# Mutating a minibinder against a Helicobacter pyrophosphokinase

The target is 2-amino-4-hydroxy-6-hydroxymethyldihydropteridine pyrophosphokinase from Helicobacter.

Target sequence: MNLSMKYFPYIQRYPKYAKNIAILGIGSNLGNCLQILHNLFITLTNHRKIHIYSTSYIYKNVAFGYTKQPDFYNTSIILTTNMCVRSMFALIFYLERKFGRSRVRSFKNAPRSLDIDLIYFANMRICFKHLHLPHQDFHNRKSVLLPLRFQLGLNK

Starting binder: DEEDEKYIKFLIKALRKFIEKFEKSEKNEEASEEAFFLLLEFIAGIVRFLYAMRGGDKKKRKKYRKELKEIIEELTKELFEEEQ

Predicted structure:
């Protein structure tokens, strides 16, 4: 289900030009997920080399199969930057650490305070085979498509 | 300017159609990774065209129209031309 809060959804009316377009898939299911997403937006907006173009509604995925896992919160961010892809990954790793402090997870599929996927960066497709987005998650694809629907009036 | 506004409306309608078809394909487990990537390229191409339109860069607008045309053709092929 779609949720809204301050800065999600968001559209920059006069976005700053930069040569690289990036699309981030964002997930959170541990801790105060909405506050984490809010703080992520603030951190990105204050970054000198990042120009947020848009964010989507927050998509809430209910935990399935009576597991004890908390619900997933997903959103997406479209941004522009003059950073190279290597710097973008360094920023992503920094942000995941910053918001996931003391995260020694011993289990695959463990809940995460913040998970950031670089879904698209410029038209780089061939150069990043290990980054050809493990297209494992259906909701990652929805979290990319929702921002543009909102921005272009595709939402009802 | 009027032609660019009309073109943007066309692009938005096309994107909406492509997204709807892609979502149908995903529900039927027929969606392809190629179609998904082409959608991302289409979205990025629209954003680039919007920047060029606002910047008054006629040369870039012409370039991006050509790129968008090619992406539309590939998306149409990937999403709608499965028969036969």
């Amino acid at each position: 289900m779609n949720l809204s809060m301050k800065y999600f959804p968001y559209i920059q009316r006069y976005p700053k030009y930069a040569k690289n377009i990036a699309i981030l898939g964002i997930g959170s299911n541990l801790g105060n997920c909405l506050q984490i997403l809010h703080n992520l937006f603030i951190t990105l907006t204050n970054h000198r080399k990042i120009h947020i173009y848009s964010t989507s509604y927050i998509y809430k995925n209910v935990a399935f199969g009576y597991t004890k896992q908390p619900d997933f919160y997903n959103t997406s961010i479209i941004l522009t930057t003059n950073m190279c892809v290597r710097s973008m990954f360094a920023l992503i790793f920094y942000l995941e650490r910053k918001f996931g402090r003391s995260r020694v997870r011993s289990f695959k599929n463990a809940p995460r305070s913040l998970d950031i996927d670089l879904i698209y960066f410029a038209n780089m497709r061939i150069c990043f085979k290990h980054l050809h987005l493990p297209h494992q998650d259906f909701h990652n694809r929805k979290s990319v498509l929702l921002p543009l629907r909102f921005q272009l009036g595709l939402n009802k | 300017d009027e032609e660019d506004e009309k073109y943007i409306k066309f692009l938005i309608k096309a994107l909406r159609k492509f997204i709807e078809k892609f979502e149908k394909s995903e529900k039927n487990e027929e969606a392809s990774e190629e179609a998904f990537f082409l959608l991302l390229e289409f979205i990025a191409g629209i954003v680039r065209f919007l920047y060029a339109m606002r910047g008054g860069d006629k040369k870039k607008r012409k370039k991006y129209r050509k790129e968008l045309k090619e992406i539309i053709e590939e998306l149409t092929k990937e999403l709608f031309e499965e028969e036969q």

All structures and binding changes here are computed rather than measured, with each outcome reflecting how a structure prediction model scores the mutant's interface.

## I19D, F22A, E26V and L50M

Together, I19D, F22A, E26V and L50M leave predicted affinity about the same, so the starting binder remains the current lead. On helix 1, A22 gives up the ring's packing against target R141 and L145, while D19 takes over the salt bridge to target R149 from binder E23, which switches to target K142. V26 picks up target F138, and M50 stays peripheral. Gains and losses may cancel.

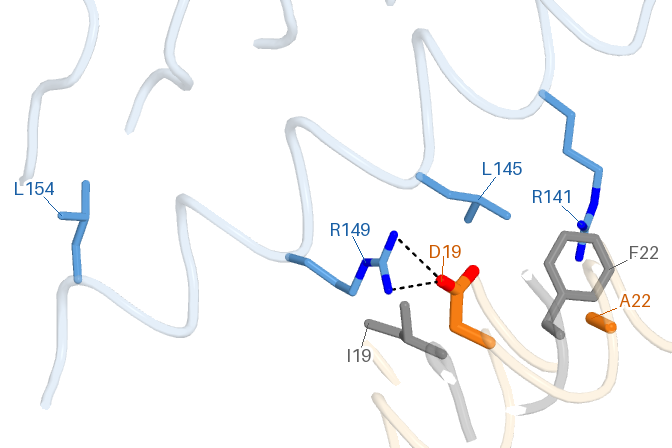
I19D and F22A near target R141, L145 and R149, with old side chains gray, new ones orange and target residues blue. Each close-up shows one of several predicted models, with close polar atoms joined by dashes; the text follows the consensus of the predictions, so the two can differ.

## E20D

The predicted effect of E20D is neutral, and it is not kept. Both acids only graze target R149, so shortening the side chain has little to disturb.

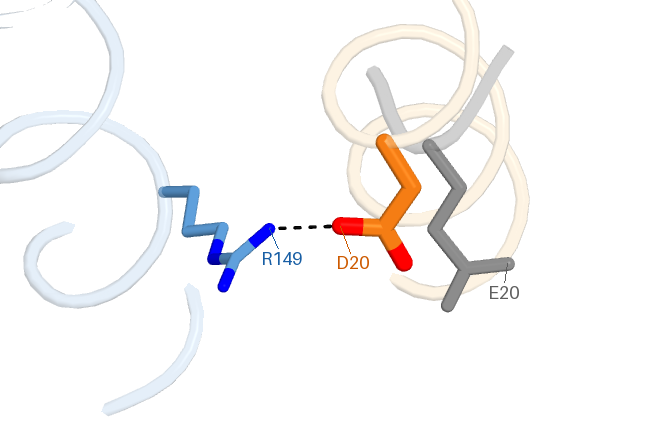
E20D beside target R149.

## I19V, L40A and A44R

Predicted affinity falls sharply with I19V, L40A and A44R. The model cannot place this mutant reliably. In the current lead, I19 rests on target L145 and R149, while on helix 2, L40 meets target I119 and Y120, and A44 meets target I21 and Y120. Trimming two hydrophobic side chains and forcing arginine into a methyl group's place could each spoil the fit.

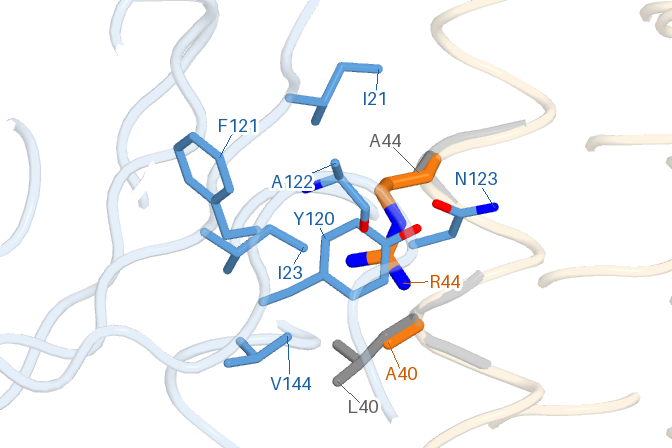
A44R and L40A laid onto the current lead's pose, near target I21, I23 and Y120.

## L15A, E23P, E34H and A44I

The mutant carrying L15A, E23P, E34H and A44I is far inferior by the score, again with no dependable pose. L15 has little contact to lose, but E23 and E34 supply salt bridges to target R149 and R125, respectively. Proline may also distort helix 1, and branched I44 may crowd target I21 and Y120.

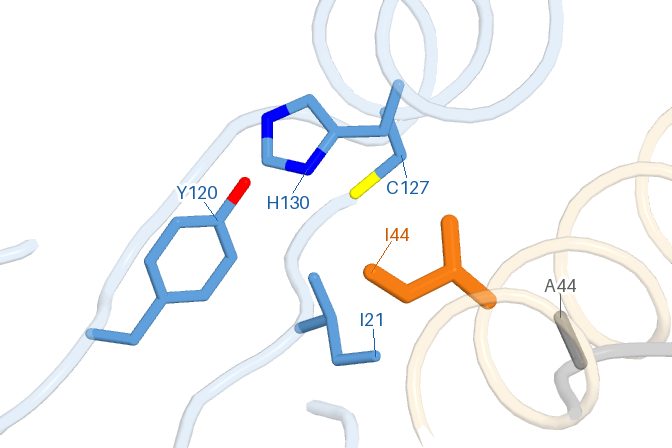
A44I beside target I21 and Y120.

## Y51M

With Y51M alone, predicted affinity rises, and this mutant becomes the current lead. Methionine keeps the tyrosine's packing against target P15, Y17, Y53 and T80 but loses target K16, including a hydrogen bond to its backbone. Elsewhere, binder E33 gains contact with target Q136. A flexible, nonpolar side chain may settle into this largely hydrophobic patch more easily than a rigid ring.

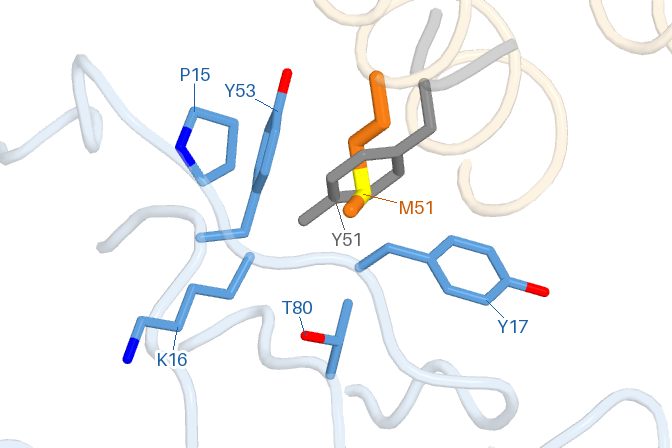
Y51M among target P15, K16, Y17, Y53 and T80.

## A44E

A44E has a strongly negative predicted effect. Glutamate still lies against target I21 and Y120, and even adds a hydrogen bond to the latter. That bond probably cannot pay for burying a larger, charged group where alanine fits snugly.

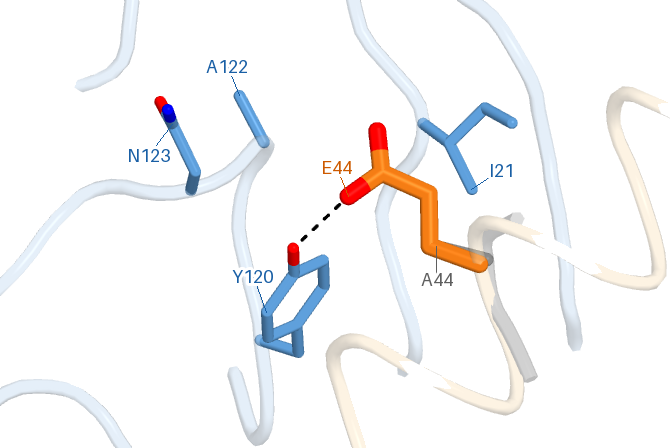
A44E next to target I21 and Y120.

## I12E, F36E and R48M

Combining I12E, F36E and R48M gives a mutant that is inferior by the score. E12 loses the packing on target L152, and E36 merely skims target R141 and L145, which the phenylalanine covers. Although M48 adds target Y17, the binder shifts, and its E34 and F37 let go of target R125. Replacing two hydrophobic contacts with acids is the likely cost.

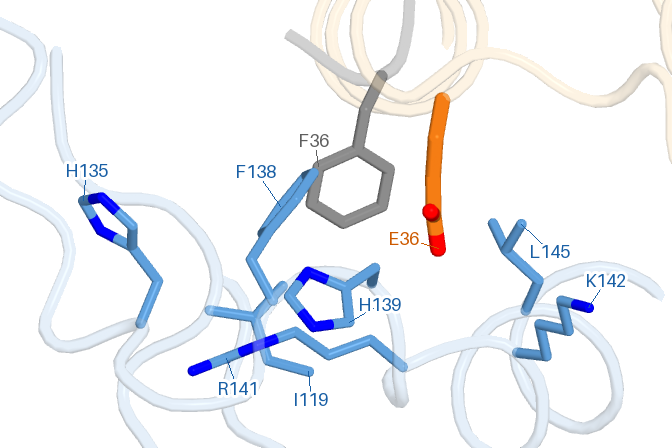
F36E near target I119, R141 and L145.

## E33K

E33K is level with the current lead by the score and is not adopted. Glutamate hydrogen-bonds to target Q136, whereas lysine only brushes target R141. Binder F37 gains target M124, which may offset the lost bond.

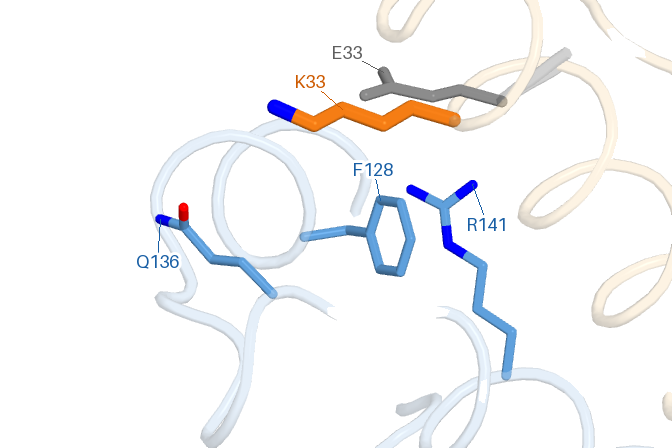
E33K with target F128, Q136 and R141.

## E23L, E34D, F37Y and M51V

Predicted affinity holds steady with E23L, E34D, F37Y and M51V, so the current lead stays. The salt bridges from binder positions 23 and 34 disappear, Y37 moves to target F128, and the shorter V51 no longer reaches target T80. New packing may compensate, notably that of L23 against target K142 and L146.

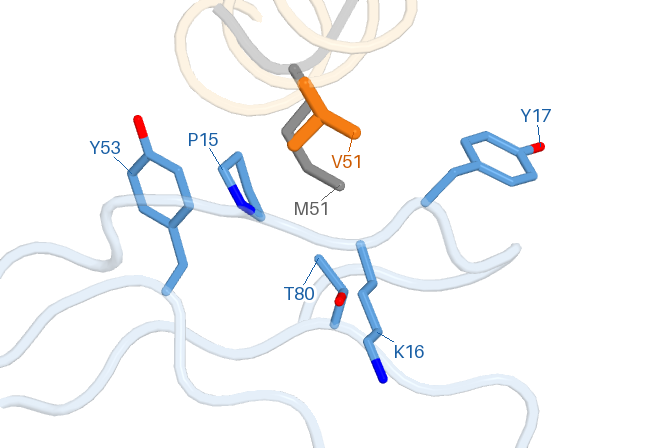
M51V facing target P15, Y17, Y53 and T80.

## I19E, E26L, I46F and M51Y

The predicted effect of I19E, E26L, I46F and M51Y is negative. E19 gains a salt bridge to target R149 and F46 adds target L148, but L26 cannot keep the salt bridge to target R141. Y51 picks up target K16 while losing target Y53 and T80. Given the earlier single mutation at this position, restoring tyrosine plausibly contributes to the decline.

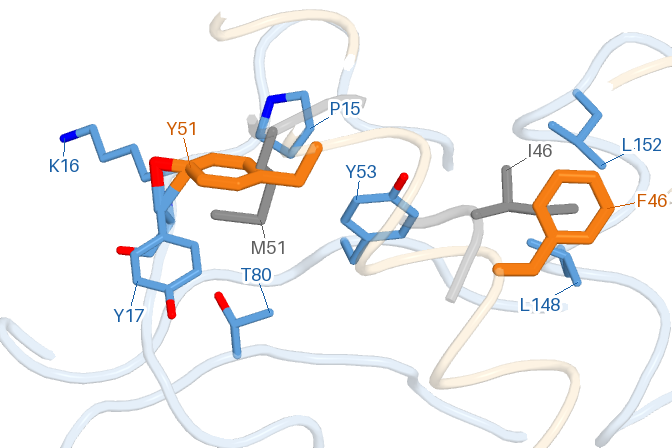
M51Y and I46F with target P15, Y17, Y53, L148 and L152.

## E23K, E26R and L39H

With E23K, E26R and L39H, predicted affinity falls steeply, and no reliable pose emerges. In the current lead, E23 and E26 pair with target R149 and R141, so reversing both charges probably turns attraction into repulsion. Histidine also puts a polar ring where L39 leans on target L145.

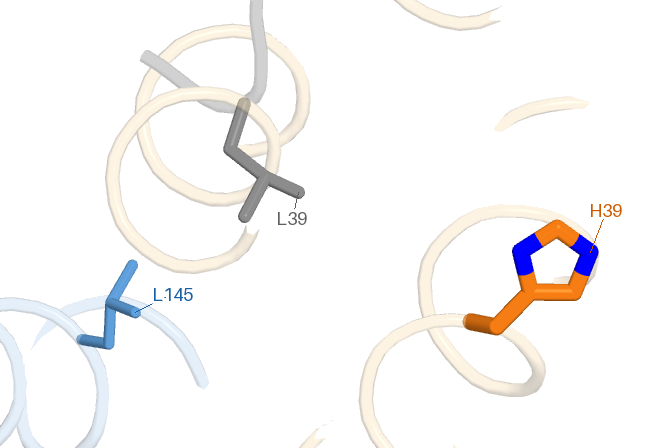
L39H superimposed on the current lead's pose, beside target L145.

## E23Y, E33S, F37I and I43R

The combination of E23Y, E33S, F37I and I43R is far inferior by the score, and its placement is uncertain. I43 normally sits against target L148 and L152, a poor environment for a charge. Arginine is an obvious suspect, but the mutant also replaces the binder's partners for target R149, Q136 and R125, so the blame cannot be assigned.

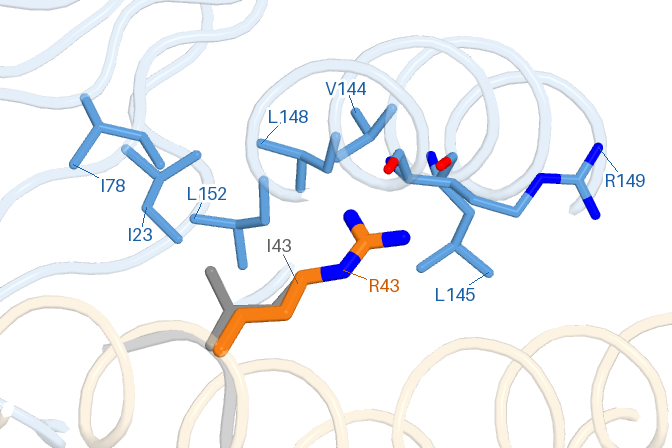
I43R laid onto the current lead's pose, among target I23, I78, L148 and L152.

## K13R, L15K, R16Q and L50R

Predicted affinity rises with K13R, L15K, R16Q and L50R, and all four pass into the current lead. Three marginal positions now engage. K15 hydrogen-bonds to the backbone of target L148 and R149 while lying along target L152, and Q16 packs against target R149. R50 meets target Y53 and bonds to the backbone of target L152. Binder position 13 still makes no lasting contact. Long basic side chains may suit this site because they can reach carbonyls exposed at the end of the target helix.

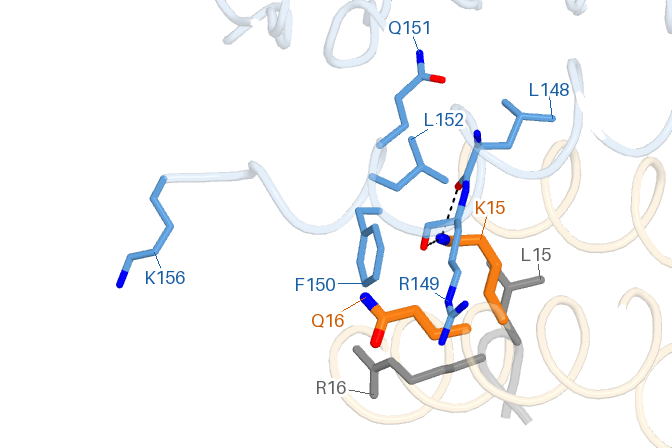
L15K and R16Q near target L148, R149 and L152.

## E33K on the current lead

This time E33K has a positive predicted effect and is carried forward. E33 now only grazes target Q136 and R141, so there is no longer a hydrogen bond to sacrifice. K33 itself hardly reaches target R141, and its own contacts do not explain the gain. The benefit may be indirect: binder I12 and Q16 engage target L154, and binder F37 recovers target Y120.

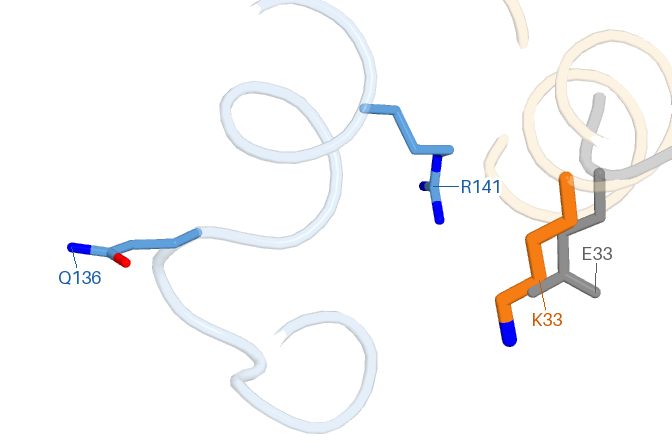
E33K near target Q136 and R141.

## L40I, R54I and K60G

L40I, R54I and K60G yield a mutant that is inferior by the score. Locally little changes: I40 keeps target I119 and Y120, I54 keeps target P15, and G60 loses only a faint contact with target Y17. The binder shifts, however, and its K15 trades the backbone bonds to target L148 and R149 for target L152. The altered branching at 40 or a glycine in helix 3 might cause the movement.

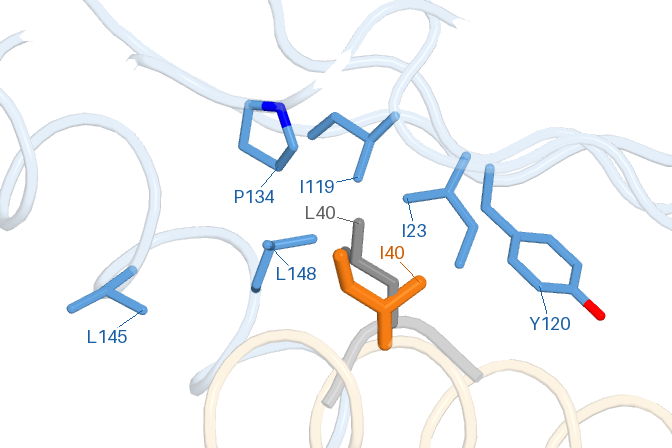
L40I among target I119, Y120 and P134.

## F37S

F37S leaves predicted affinity essentially unchanged and is set aside. Serine loses the ring's packing against target Y120, M124 and R125, and binder E34 loses its salt bridge to that arginine. The contacts do not explain why this costs so little.

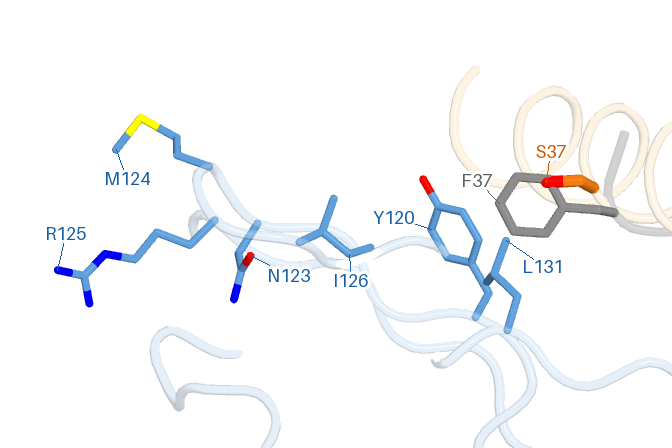
F37S opposite target Y120, M124 and R125.

## S32K, F37W and E78I

The mutant with S32K, F37W and E78I is superior by the score and becomes the current lead. W37 keeps the phenylalanine's partners and extends to target N123 and P134, and binder F36 and L40 also gain that proline. K32 loses the serine's hydrogen bond to target R141, while binder position 78 stays off the interface. The broader indole is a plausible source of the gain, though it is not tested alone.

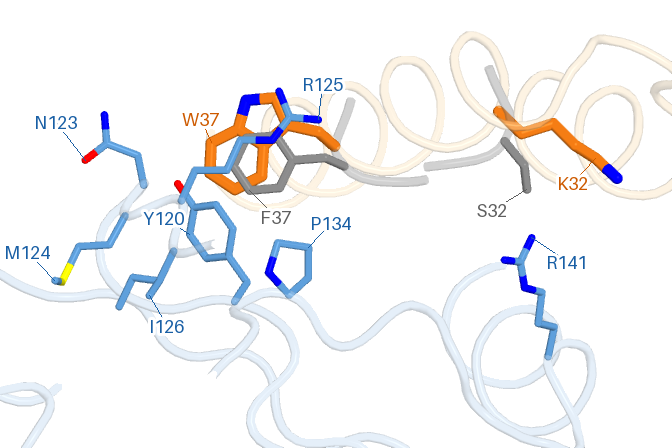
F37W and S32K with target Y120, N123, M124, R125, P134 and R141.

## M51N

Predicted affinity falls sharply with M51N. Methionine packs against target P15, Y53 and T80, whereas asparagine makes only glancing contact with the patch, and binder V47 loses target I78. Since the small valine is tolerated here in an earlier combination, polarity probably matters more than length.

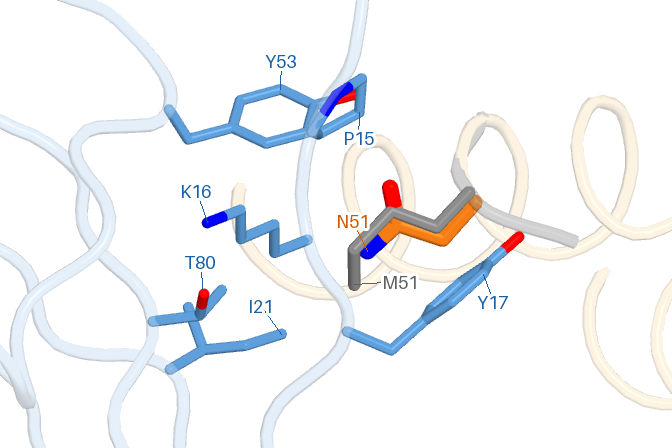
M51N near target P15, Y17, Y53 and T80.

## The best design

The best design carries K13R, L15K, R16Q, S32K, E33K, F37W, L50R, Y51M and E78I. It is far superior to the starting binder by the score, and its interface is confidently predicted.

Final binder: DEEDEKYIKFLIRAKQKFIEKFEKSEKNEEAKKEAFWLLLEFIAGIVRFRMAMRGGDKKKRKKYRKELKEIIEELTKILFEEEQ

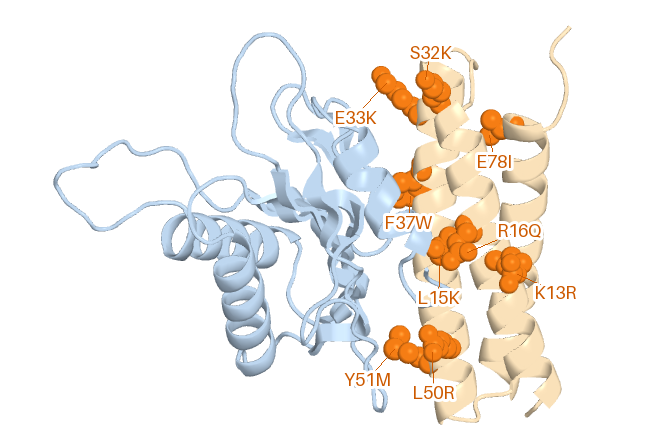
The final complex, with the target pale blue, the binder pale orange and side chains that differ from the start as orange spheres.

## What this target wants from a binder

The predictions favor a hydrophobic face on helix 2. Binder F36, L40, I43, A44, I46 and V47 cover a surface that includes target I21, I23, I119, Y120, L145, L148 and L152. Alanine is preferred at 44, and methionine does best among the residues tried at 51. Tryptophan at 37 gives broad coverage in the best design, although serine's neutral result shows that a ring there is not essential to the score.

Around this core, the predictions favor long basic side chains at binder positions 15 and 50, with the caveat that they arrive together with other mutations. In the final model, K15 bonds to the backbone of target L148, R149 and Q151, and R50 rests on target Y53. Binder I12, I19 and F22 add nonpolar packing from helix 1. Binder E20 and E23 pair with target R149, and binder E34 with target R125, though individual salt bridges appear replaceable.

The clearest things to avoid, each shown by a single mutation, are glutamate at binder position 44 and asparagine at 51. Combined mutants also argue, less directly, against bulk at 44, charged or polar residues at 36, 39 and 43, and positive charges at 23 and 26, which face target arginines.